The target is a Streptomyces oxidoreductase, given as a partial sequence that may be a single domain.

Target sequence: MTAGSSGRAPVRMGVLGCADIARRRMLPAFAASPHTELRALASRDAARARGTARLFGCRPVHGYRALLERADVDAVYVPLPAALHATWVEAALRAGKHVLAEKPLTTSTRHTARLFRLARQRGLALVENVMFVHHPQHAVVQKLVAEGRIGELRSLRAEFTIPRRPDHDIRHQAGLDGGALWDTGVYPVRAALHLLGPQLEAVGTVLTHDPALGVDTHGAALLRTPSGVTAHLSFGLDHGYRSVYELCGSAGRITVDRAFTPAADHPPLVRIETGTERTDLRLDPYDQVAGSVSAFAAAVAAGGAPSRPSLLQAGLLAALRAAAAPPPPRAPRTPAHPPSPLGRSRP

Starting minibinder sequence: MRKLSREEIYKIFERFAREKLGKIKNSYELVEEVAKFLKENIEMSPKALEKFYELKNELLEEVEEGIYQYMTLETFLEFFYDEYADVFVKYN

Structure prediction before any mutation:
């Protein structure tokens, strides 16, 4: 762990919510980073705020708005369900706070675009927490492809699936914008954009829904570049764990396992197969959670962050969903996003 | 010069959608045609007019960069309403 950058005070972080993933991964990373410090943690439940804040030695706050009003907080981490992001990310930006929000930033391309414009207008960083992009293994893969190690690129296969979560998990709740496409599909989609570039046509999508839950539990998508490179994506919430992509070229293939959520101590493996040869490149472990915290702190110091990857991702996810069969009807819920002023509702 | 409410601005965008949207071929044309329609149907103070053109130019640059390439024209129009209404409410 290096000392913070010379001459910069740590970013004073507030946390909007006490989600388990925040407690397990992000809060420890904020506490450990020389670039951030945990200042306050909010919950709508005052007792939960006190309990979690005690574990991390920061100020408990009852209510998200009260945290946003604090002068001693520079930036907020937003680990809320996706359905709540548009409201609370906007409120944070209007309160003058930099924002690190969990993926997906929103489930509406319109809302995502508006949030990024608001952040830019106010000179604030808005970062969607897609952590795997910080892991150096992907740059190694990109270099190998660029060097022609597998010939001409022909296809990408990318898969992210996880075992079934408890029944009450937010991923299973349609009213919170749950479902496999939003929760797990973001990783293969971002990998396709990252590895193949921004020009991806949504050729087809299949989503399979659980009628009792009203959300998709798994799906697949086919994308294509203008030059004919195909991307084959699969994702799911009730599957054996997979976190992998494979690039296939005219002369070989490259496989990366543990591509999206590797543990900090996991040594990466980049497998290259050409003709009769197999080469396993073993890389140094990398803590991508710490990497994401460092990247966010740098964005705060710069007064902004690039919006393009997140906007392309949001748009492509929306296009894939629109290309799929309509989901089954779901139980009535409070709307997660404001109605469209043009009379259209969100799908 | 009367200040328009967000509801009144929405009705202007709704009229654009009925009269013009079906003739629009791409996002660049949408930015140009929306701006033309708003200019013809909204009286603007000098400050609002300045901010209106700033916004139009920013949207054109963003369209040329391709950051909105997956949006439908309908979604674009909803997004333009959000952005333009803020300008008119604040500056007009």
């Amino acid at each position: 762990m290096t000392a913070g950058s010379s001459g910069r005070a740590p970013v004073r972080m507030g946390v909007l919510g006490c989600a388990d993933i925040a407690r397990r991964r992000m809060l420890p990373a904020f506490a450990a980073s020389p670039h951030t410090e945990l200042r306050a943690l909010a919950s709508r439940d005052a007792a939960r705020a006190r309990g979690t804040a005690r574990l991390f030695g920061c100020r408990p706050v009852h209510g998200y708005r009260a945290l946003l009003e604090r002068a001693d907080v520079d930036a907020v981490y937003v680990p809320l369900p996706a359905a709540l992001h548009a409201t609370w990310v906007e409120a944070a930006l209007r309160a003058g706070k930099h924002v690190l929000a969990e993926k997906p930033l929103t489930t509406s391309t319109r809302h995502t675009a508006r949030l990024f414009r608001l952040a830019r207008q106010r000179g604030l960083a808005l970062v969607e927490n897609v952590m795997f992009v910080h892991h150096p293994q992907h740059a190694v893969v990109q270099k190998l492809v660029a060097e022609g190690r597998i010939g001409e690129l022909r296809s990408l296969r990318a898969e992210f699936t996880i075992p079934r979560r408890p029944d009450h998990d937010i991923r299973h709740q349609a009213g919170l914008d749950g479902g496999a496409l939003w929760d797990t599909g973001v990783y293969p989609v971002r990998a396709a954009l990252h590895l193949l570039g921004p020009q991806l046509e949504a050729v087809g999508t299949v989503l399979t829904h659980d009628p009792a839950l009203g959300v998709d539990t798994h799906g697949a998508a086919l994308l294509r570049t203008p030059s004919g490179v195909t991307a084959h994506l699969s994702f799911g919430l009730d599957h054996g764990y997979r976190s992998v992509y494979e690039l296939c070229g005219s002369a070989g293939r490259i496989t990366v396992d543990r591509a999206f959520t590797p543990a900090a101590d996991h040594p990466p493996l980049v497998r290259i197969e050409t003709g009769t040869e197999r080469t396993d490149l073993r890389l140094d472990p990398y803590d991508q959670v710490a990497g994401s915290v460092s990247a966010f702190a740098a964005a705060v110091a710069a007064g902004g962050a690039p919006s393009r990857p997140s906007l392309l991702q949001a748009g492509l996810l929306a296009a894939l969903r629109a290309a799929a069969a309509p989901p089954p009807p779901r139980a009535p819920r409070t709307p997660a996003h404001p109605p469209s002023p043009l009379g259209r509702s969100r799908p | 010069m009367r200040k328009l409410s967000r509801e009144e601005i929405y009705k202007i965008f709704e009229r654009f959608a009925r009269e013009k949207l079906g003739k629009i071929k791409n996002s660049y044309e949408l930015v140009e045609e929306v701006a033309k329609f708003l200019k013809e149907n909204i009286e603007m103070s000098p400050k609002a007019l300045e901010k209106f053109y700033e916004l139009k130019n920013e949207l054109l640059e963003e369209v040329e960069e391709g950051i909105y390439q997956y949006m439908t024209l309908e979604t674009f129009l909803e997004f333009f309403y959000d952005e333009y209404a803020d300008v008119f409410v604040k500056y007009n």

All structures here are computed, and every binding outcome is a prediction drawn from those modelled interfaces rather than a measurement.

## Step 1: Tyr81Phe

In the Tyr81Phe variant, the binder's predicted hold on the target is much weaker. Position 81 lies in the binder's fourth helix, and neither tyrosine nor phenylalanine makes a consistent contact with the target there. The swap removes only a hydroxyl group, and the contacts do not explain why that costs so much. The starting design remains the best so far.

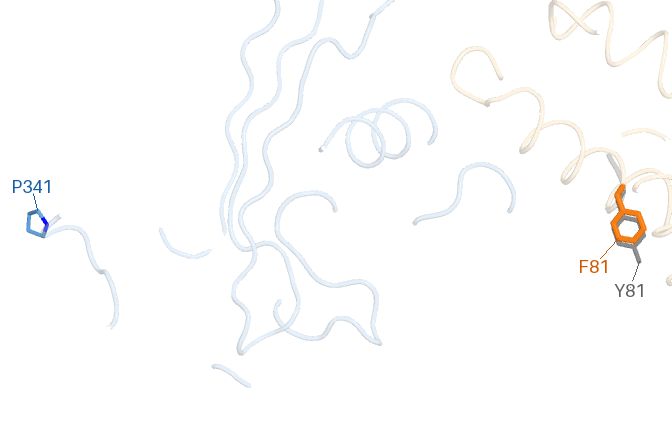
Tyr81Phe is shown with target Pro341, with the old side chain in gray, the new one in orange and the target in blue. Only one of the repeated predictions is pictured each time, with dashes for its possible hydrogen bonds; the discussion ignores those that don't recur across predictions.

## Step 2: Asp86Tyr

Within the binder, the Asp86Tyr change sharply decreases predicted affinity for the target. Asp86, also in helix 4, forms a salt bridge with target Arg114. Tyrosine has no charge to offer that arginine and only grazes target Arg94. Binder Asp82 also loses its backbone hydrogen bond with Arg114, and binder Tyr68 comes away from target Leu311. Removing the acid seems to loosen the interface beyond the site of the swap, so Asp86 stays.

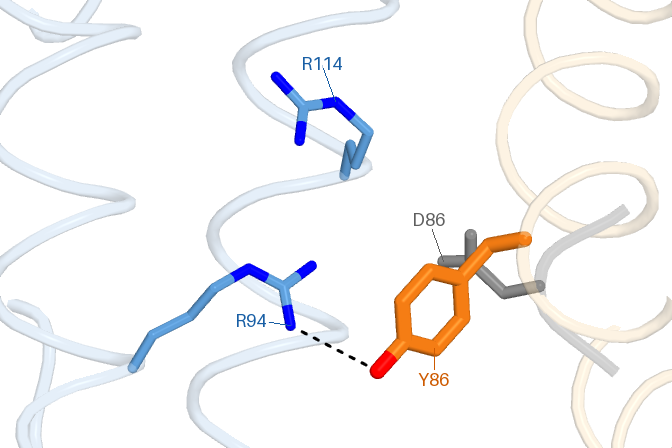
Asp86Tyr is shown with target Arg94 and Arg114.

## Step 3: Glu78Gln

With Glu78Gln, predicted binding suffers. Glu78, in helix 4, both rests against target Arg110 and forms a salt bridge with it. Glutamine is nearly the same shape and still rests there, but its neutral amide cannot make the salt bridge. This is a fairly clean test of charge, and it suggests that fit alone is not enough beside Arg110. Glu78 is kept.

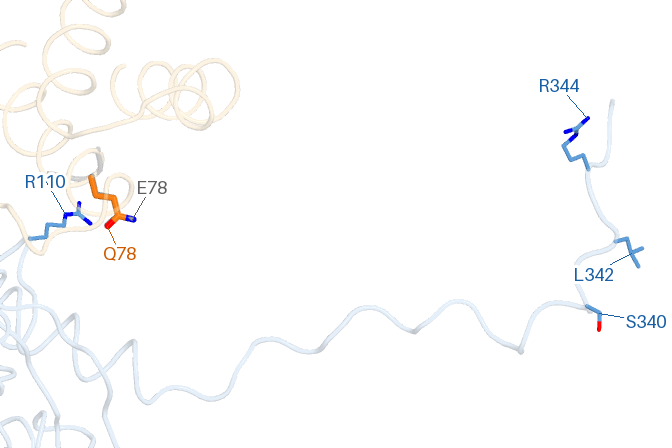
Glu78Gln is shown with target Arg110, Ser340, Leu342 and Arg344.

## Step 4: Ile67Leu

When Ile67Leu is introduced into the best design so far, predicted binding improves. Position 67 sits in the binder's loop between helices 3 and 4, where both isoleucine and leucine lie against target Arg308 and Leu311. A hydrophobic side chain suits Leu311 and the aliphatic stem of the arginine. Leucine branches farther from the backbone and may settle more comfortably, though the unchanged partners do not explain the gain. Leu67 is carried forward.

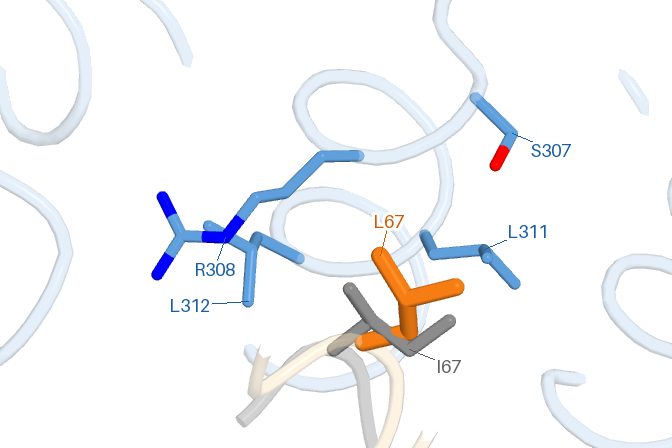
Ile67Leu is shown with target Ser307, Arg308, Leu311 and Leu312.

## Step 5: Glu62Phe

Glu62Phe leaves the design a far weaker binder in the prediction. Glu62, in helix 3, lies against target Arg117 and forms salt bridges with both Arg117 and Arg120. With phenylalanine, the model cannot place the binder reliably, so there are no new contacts to interpret. An aromatic ring can stack on an arginine, but it cannot balance the charge of this pair, which is the likely problem. The swap is dropped.

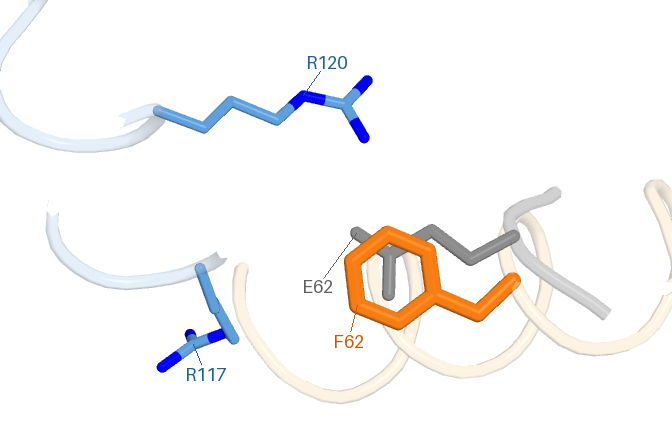
Glu62Phe is shown with target Arg117 and Arg120.

## Step 6: Glu83Asp

In the Glu83Asp variant, the binder's modelled grip on the target is much weaker. From helix 4, Glu83 forms salt bridges with target Arg114 and Arg117. Aspartate keeps the charge and still touches and pairs with Arg117, but the bridge to Arg114 is gone. Binder Phe79 also loses contact with Arg117. Being one methylene shorter, aspartate apparently cannot serve both arginines, so reach seems to matter here as well as charge. Glu83 stays.

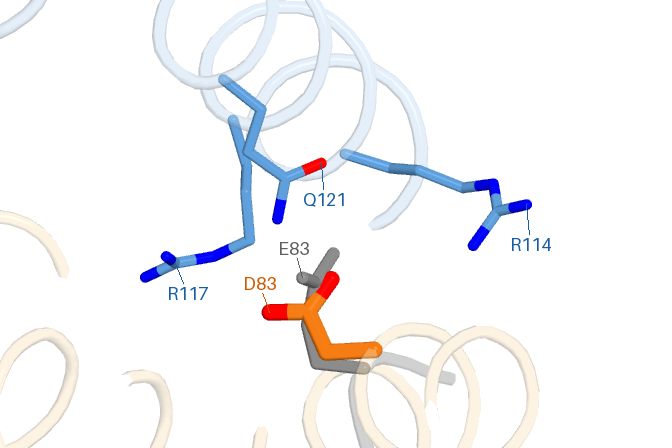
Glu83Asp is shown with target Arg114, Arg117 and Gln121.

## Step 7: Glu62Lys

The Glu62Lys change greatly decreases the binder's expected affinity. It puts a positive charge on helix 3 where the glutamate pairs with target Arg117 and Arg120, and again no trustworthy bound arrangement emerges. Repulsion may contribute, but neutral phenylalanine also fares very poorly here. The explanation that fits both swaps is the loss of the acid, and Glu62 is retained.

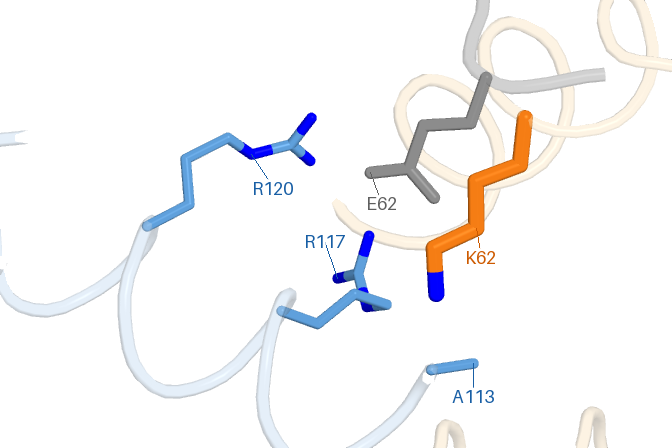
Glu62Lys is shown with target Ala113, Arg117 and Arg120, with the variant laid onto the earlier design's pose.

## Step 8: Tyr70Leu

With Tyr70Leu, computed binding suffers badly. Tyr70, in the same loop as Leu67, hydrogen bonds to the backbone of target Pro198 and Leu200 while nestling against Leu200, Leu312, Gly315 and Leu316. Leucine keeps the contacts with Leu312, Gly315 and Leu316, but loses the hydrogen bonds and no longer reaches Leu200. The binder shifts on the target, and its Arg6 moves away from the like charge of target Arg114, with no net benefit.

Tyrosine probably acts as an anchor, with a ring for the hydrophobic surface and a hydroxyl for the exposed backbone. Leucine can do only the first job, so Tyr70 stays.

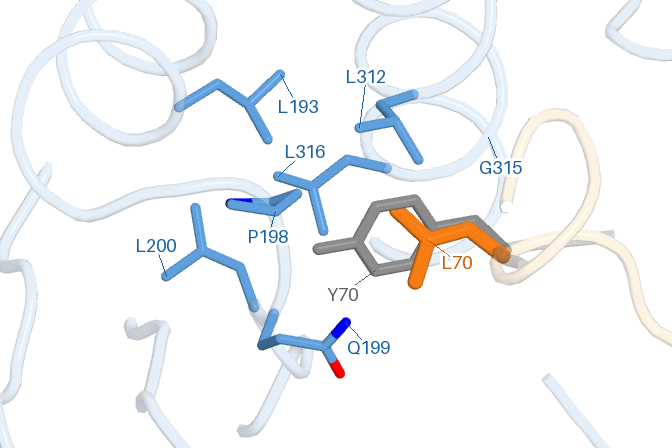
Tyr70Leu is shown with target Leu193, Pro198, Gln199, Leu200, Leu312, Gly315 and Leu316.

## Step 9: Glu14Ala

When Glu14Ala enters the best design so far, binding is predicted to improve. Glu14, in helix 1, rests against Pro341 in a loop near the target's C-terminus. Alanine only brushes Pro341 and Leu342, and binder Arg6 no longer sits close to target Arg114. A small, uncharged side chain may leave room for this nonpolar stretch to settle against the binder, and easing the repulsion between the arginines may help too. Ala14 is carried forward alongside Leu67.

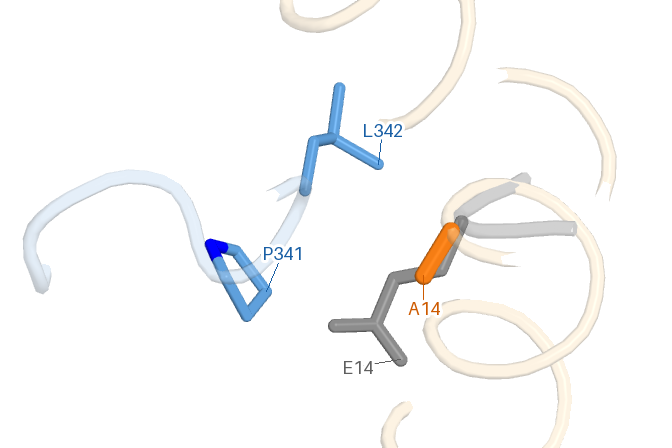
Glu14Ala is shown with target Pro341 and Leu342.

## Step 10: Leu55Ala

Leu55Ala makes for a much weaker predicted binder. Leu55, in helix 3, has only a glancing contact with target Arg117, and alanine has none that persists. Elsewhere, binder Gln69 loses a hydrogen bond to target Gln199, while binder Tyr81 gains contact with target Pro341. The small direct loss hardly accounts for the drop. Leucine may instead support the binder's own helical packing, which positions the interface residues. Leu55 is kept.

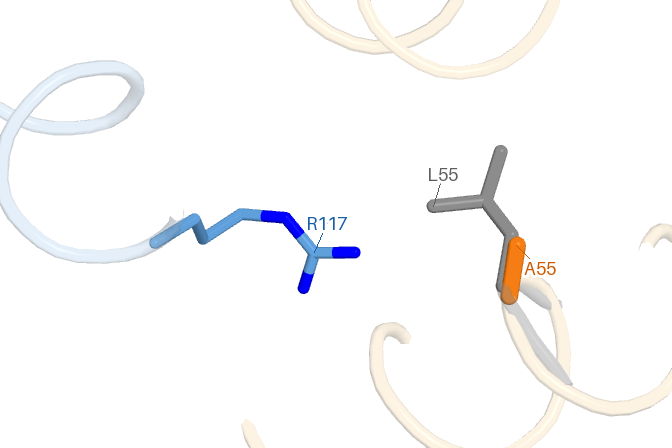
Leu55Ala is shown with target Arg117.

## Step 11: Glu58Arg

In the Glu58Arg variant, the hold on the target is predicted to be far weaker. Glu58, in helix 3, forms a salt bridge with target Arg117. The new arginine gives that up and lies against target Arg120, bringing positive charges together. Binder Tyr68 also loses contact with target Leu311. Trading attraction for repulsion is the likely cause, and Glu58 stays.

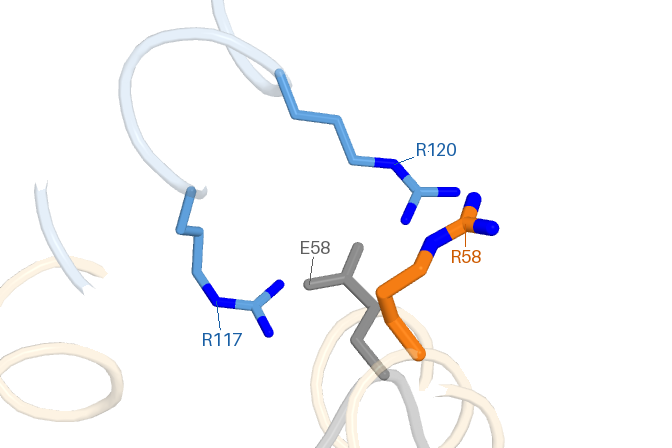
Glu58Arg is shown with target Arg117 and Arg120.

## Step 12: Ala14Met

Within the binder, the Ala14Met change decreases modelled affinity. Where alanine lightly touches target Pro341 and Leu342 from helix 1, methionine makes no lasting contact. Binder Tyr10, Leu77 and Glu78 all lose their contacts with Leu342 as well. Charged glutamate and nonpolar methionine both do worse than alanine, which points to small size as the useful property. A long side chain may crowd the target loop. Ala14 remains.

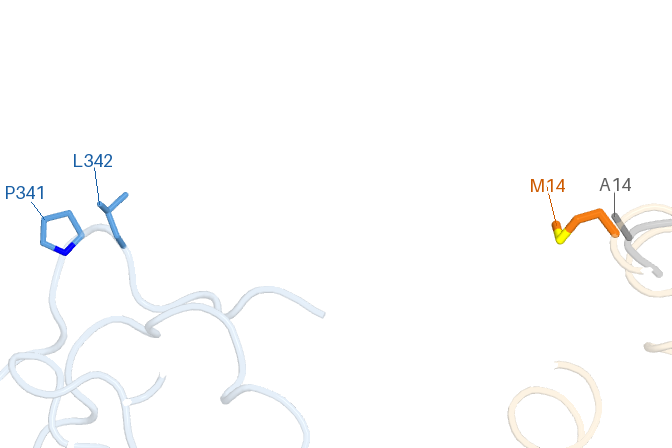
Ala14Met is shown with target Pro341 and Leu342.

## Step 13: Phe13Tyr

With Phe13Tyr, predicted binding suffers heavily. Phe13, in helix 1, presses against target Leu342, whereas tyrosine finds no stable partner on the target. Binder Leu77 also loses Leu342, and the salt bridge from binder Asp86 to target Arg114 disappears. Binder Glu62 gains contact with target Arg117, but this does not compensate. The added hydroxyl probably suits the greasy surroundings of Leu342 poorly, so Phe13 is retained.

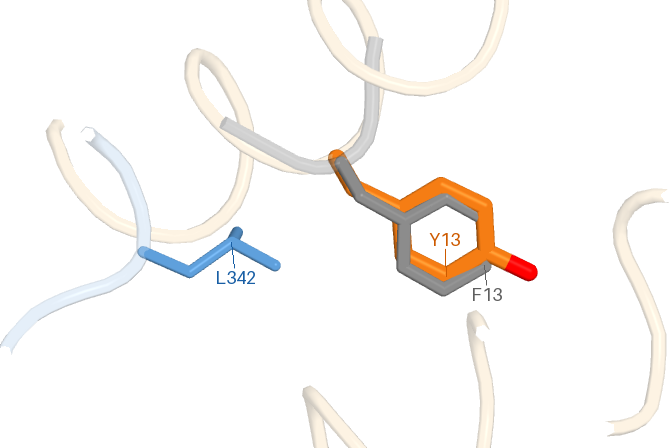
Phe13Tyr is shown with target Leu342.

## Step 14: Tyr10Arg

When Tyr10Arg is introduced into the best design so far, computed binding declines. Tyr10, in helix 1, hydrogen bonds to the backbone of target Pro341 and lies against Leu342. Arginine keeps neither interaction, and binder Leu77 and Glu78 also part from Leu342. A new salt bridge between binder Glu58 and target Arg120 does not make up the difference. A flexible, charged side chain seems a poor replacement for the ring that helps hold this loop, and Tyr10 stays.

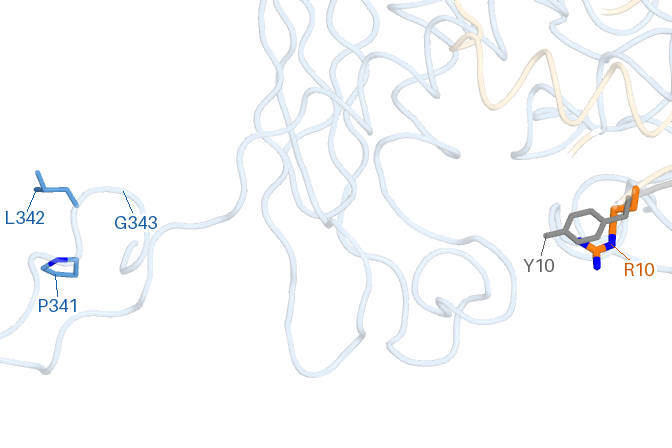
Tyr10Arg is shown with target Pro341, Leu342 and Gly343.

## The final design

The best design overall carries Glu14Ala + Ile67Leu. It is predicted to bind far better than the starting design, and its interface is modelled with confidence.

Final sequence: MRKLSREEIYKIFARFAREKLGKIKNSYELVEEVAKFLKENIEMSPKALEKFYELKNELLEEVEEGLYQYMTLETFLEFFYDEYADVFVKYN

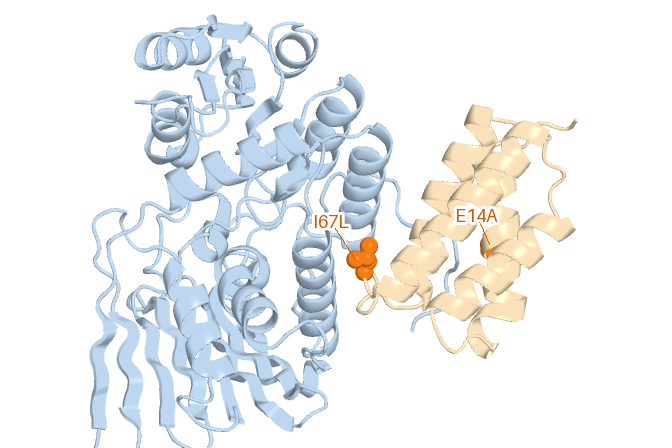
The final complex is shown with the target in pale blue, the binder in pale orange and the side chains from Glu14Ala + Ile67Leu as orange spheres.

## What this target wants

The predictions favor an acidic binder face against the target's helical run of Arg110, Arg114, Arg117 and Arg120. Binder Glu58, Glu62, Glu78, Glu83 and Asp86 each outperform the replacements tried, and position 83 appears to need glutamate's full length. Binder Asp82 and Phe79 also engage this helix, though neither was varied.

In the binder's loop, the predictions favor leucine at 67, against target Arg308 and Leu311, and tyrosine at 70, which combines hydrophobic contact near target Leu312 and Leu316 with hydrogen bonds to the backbone of Pro198 and Leu200. Around target Pro341 and Leu342, they favor binder Tyr10, Phe13 and a small residue at 14, with Leu77 alongside.

The changes to avoid, by these predictions, are neutralizing, reversing or shortening the acids, dropping the tyrosine at 10 or 70, adding a hydroxyl at 13 and adding bulk at 14. Binder Leu55 and Tyr81 are also best kept, despite having little direct contact with the target.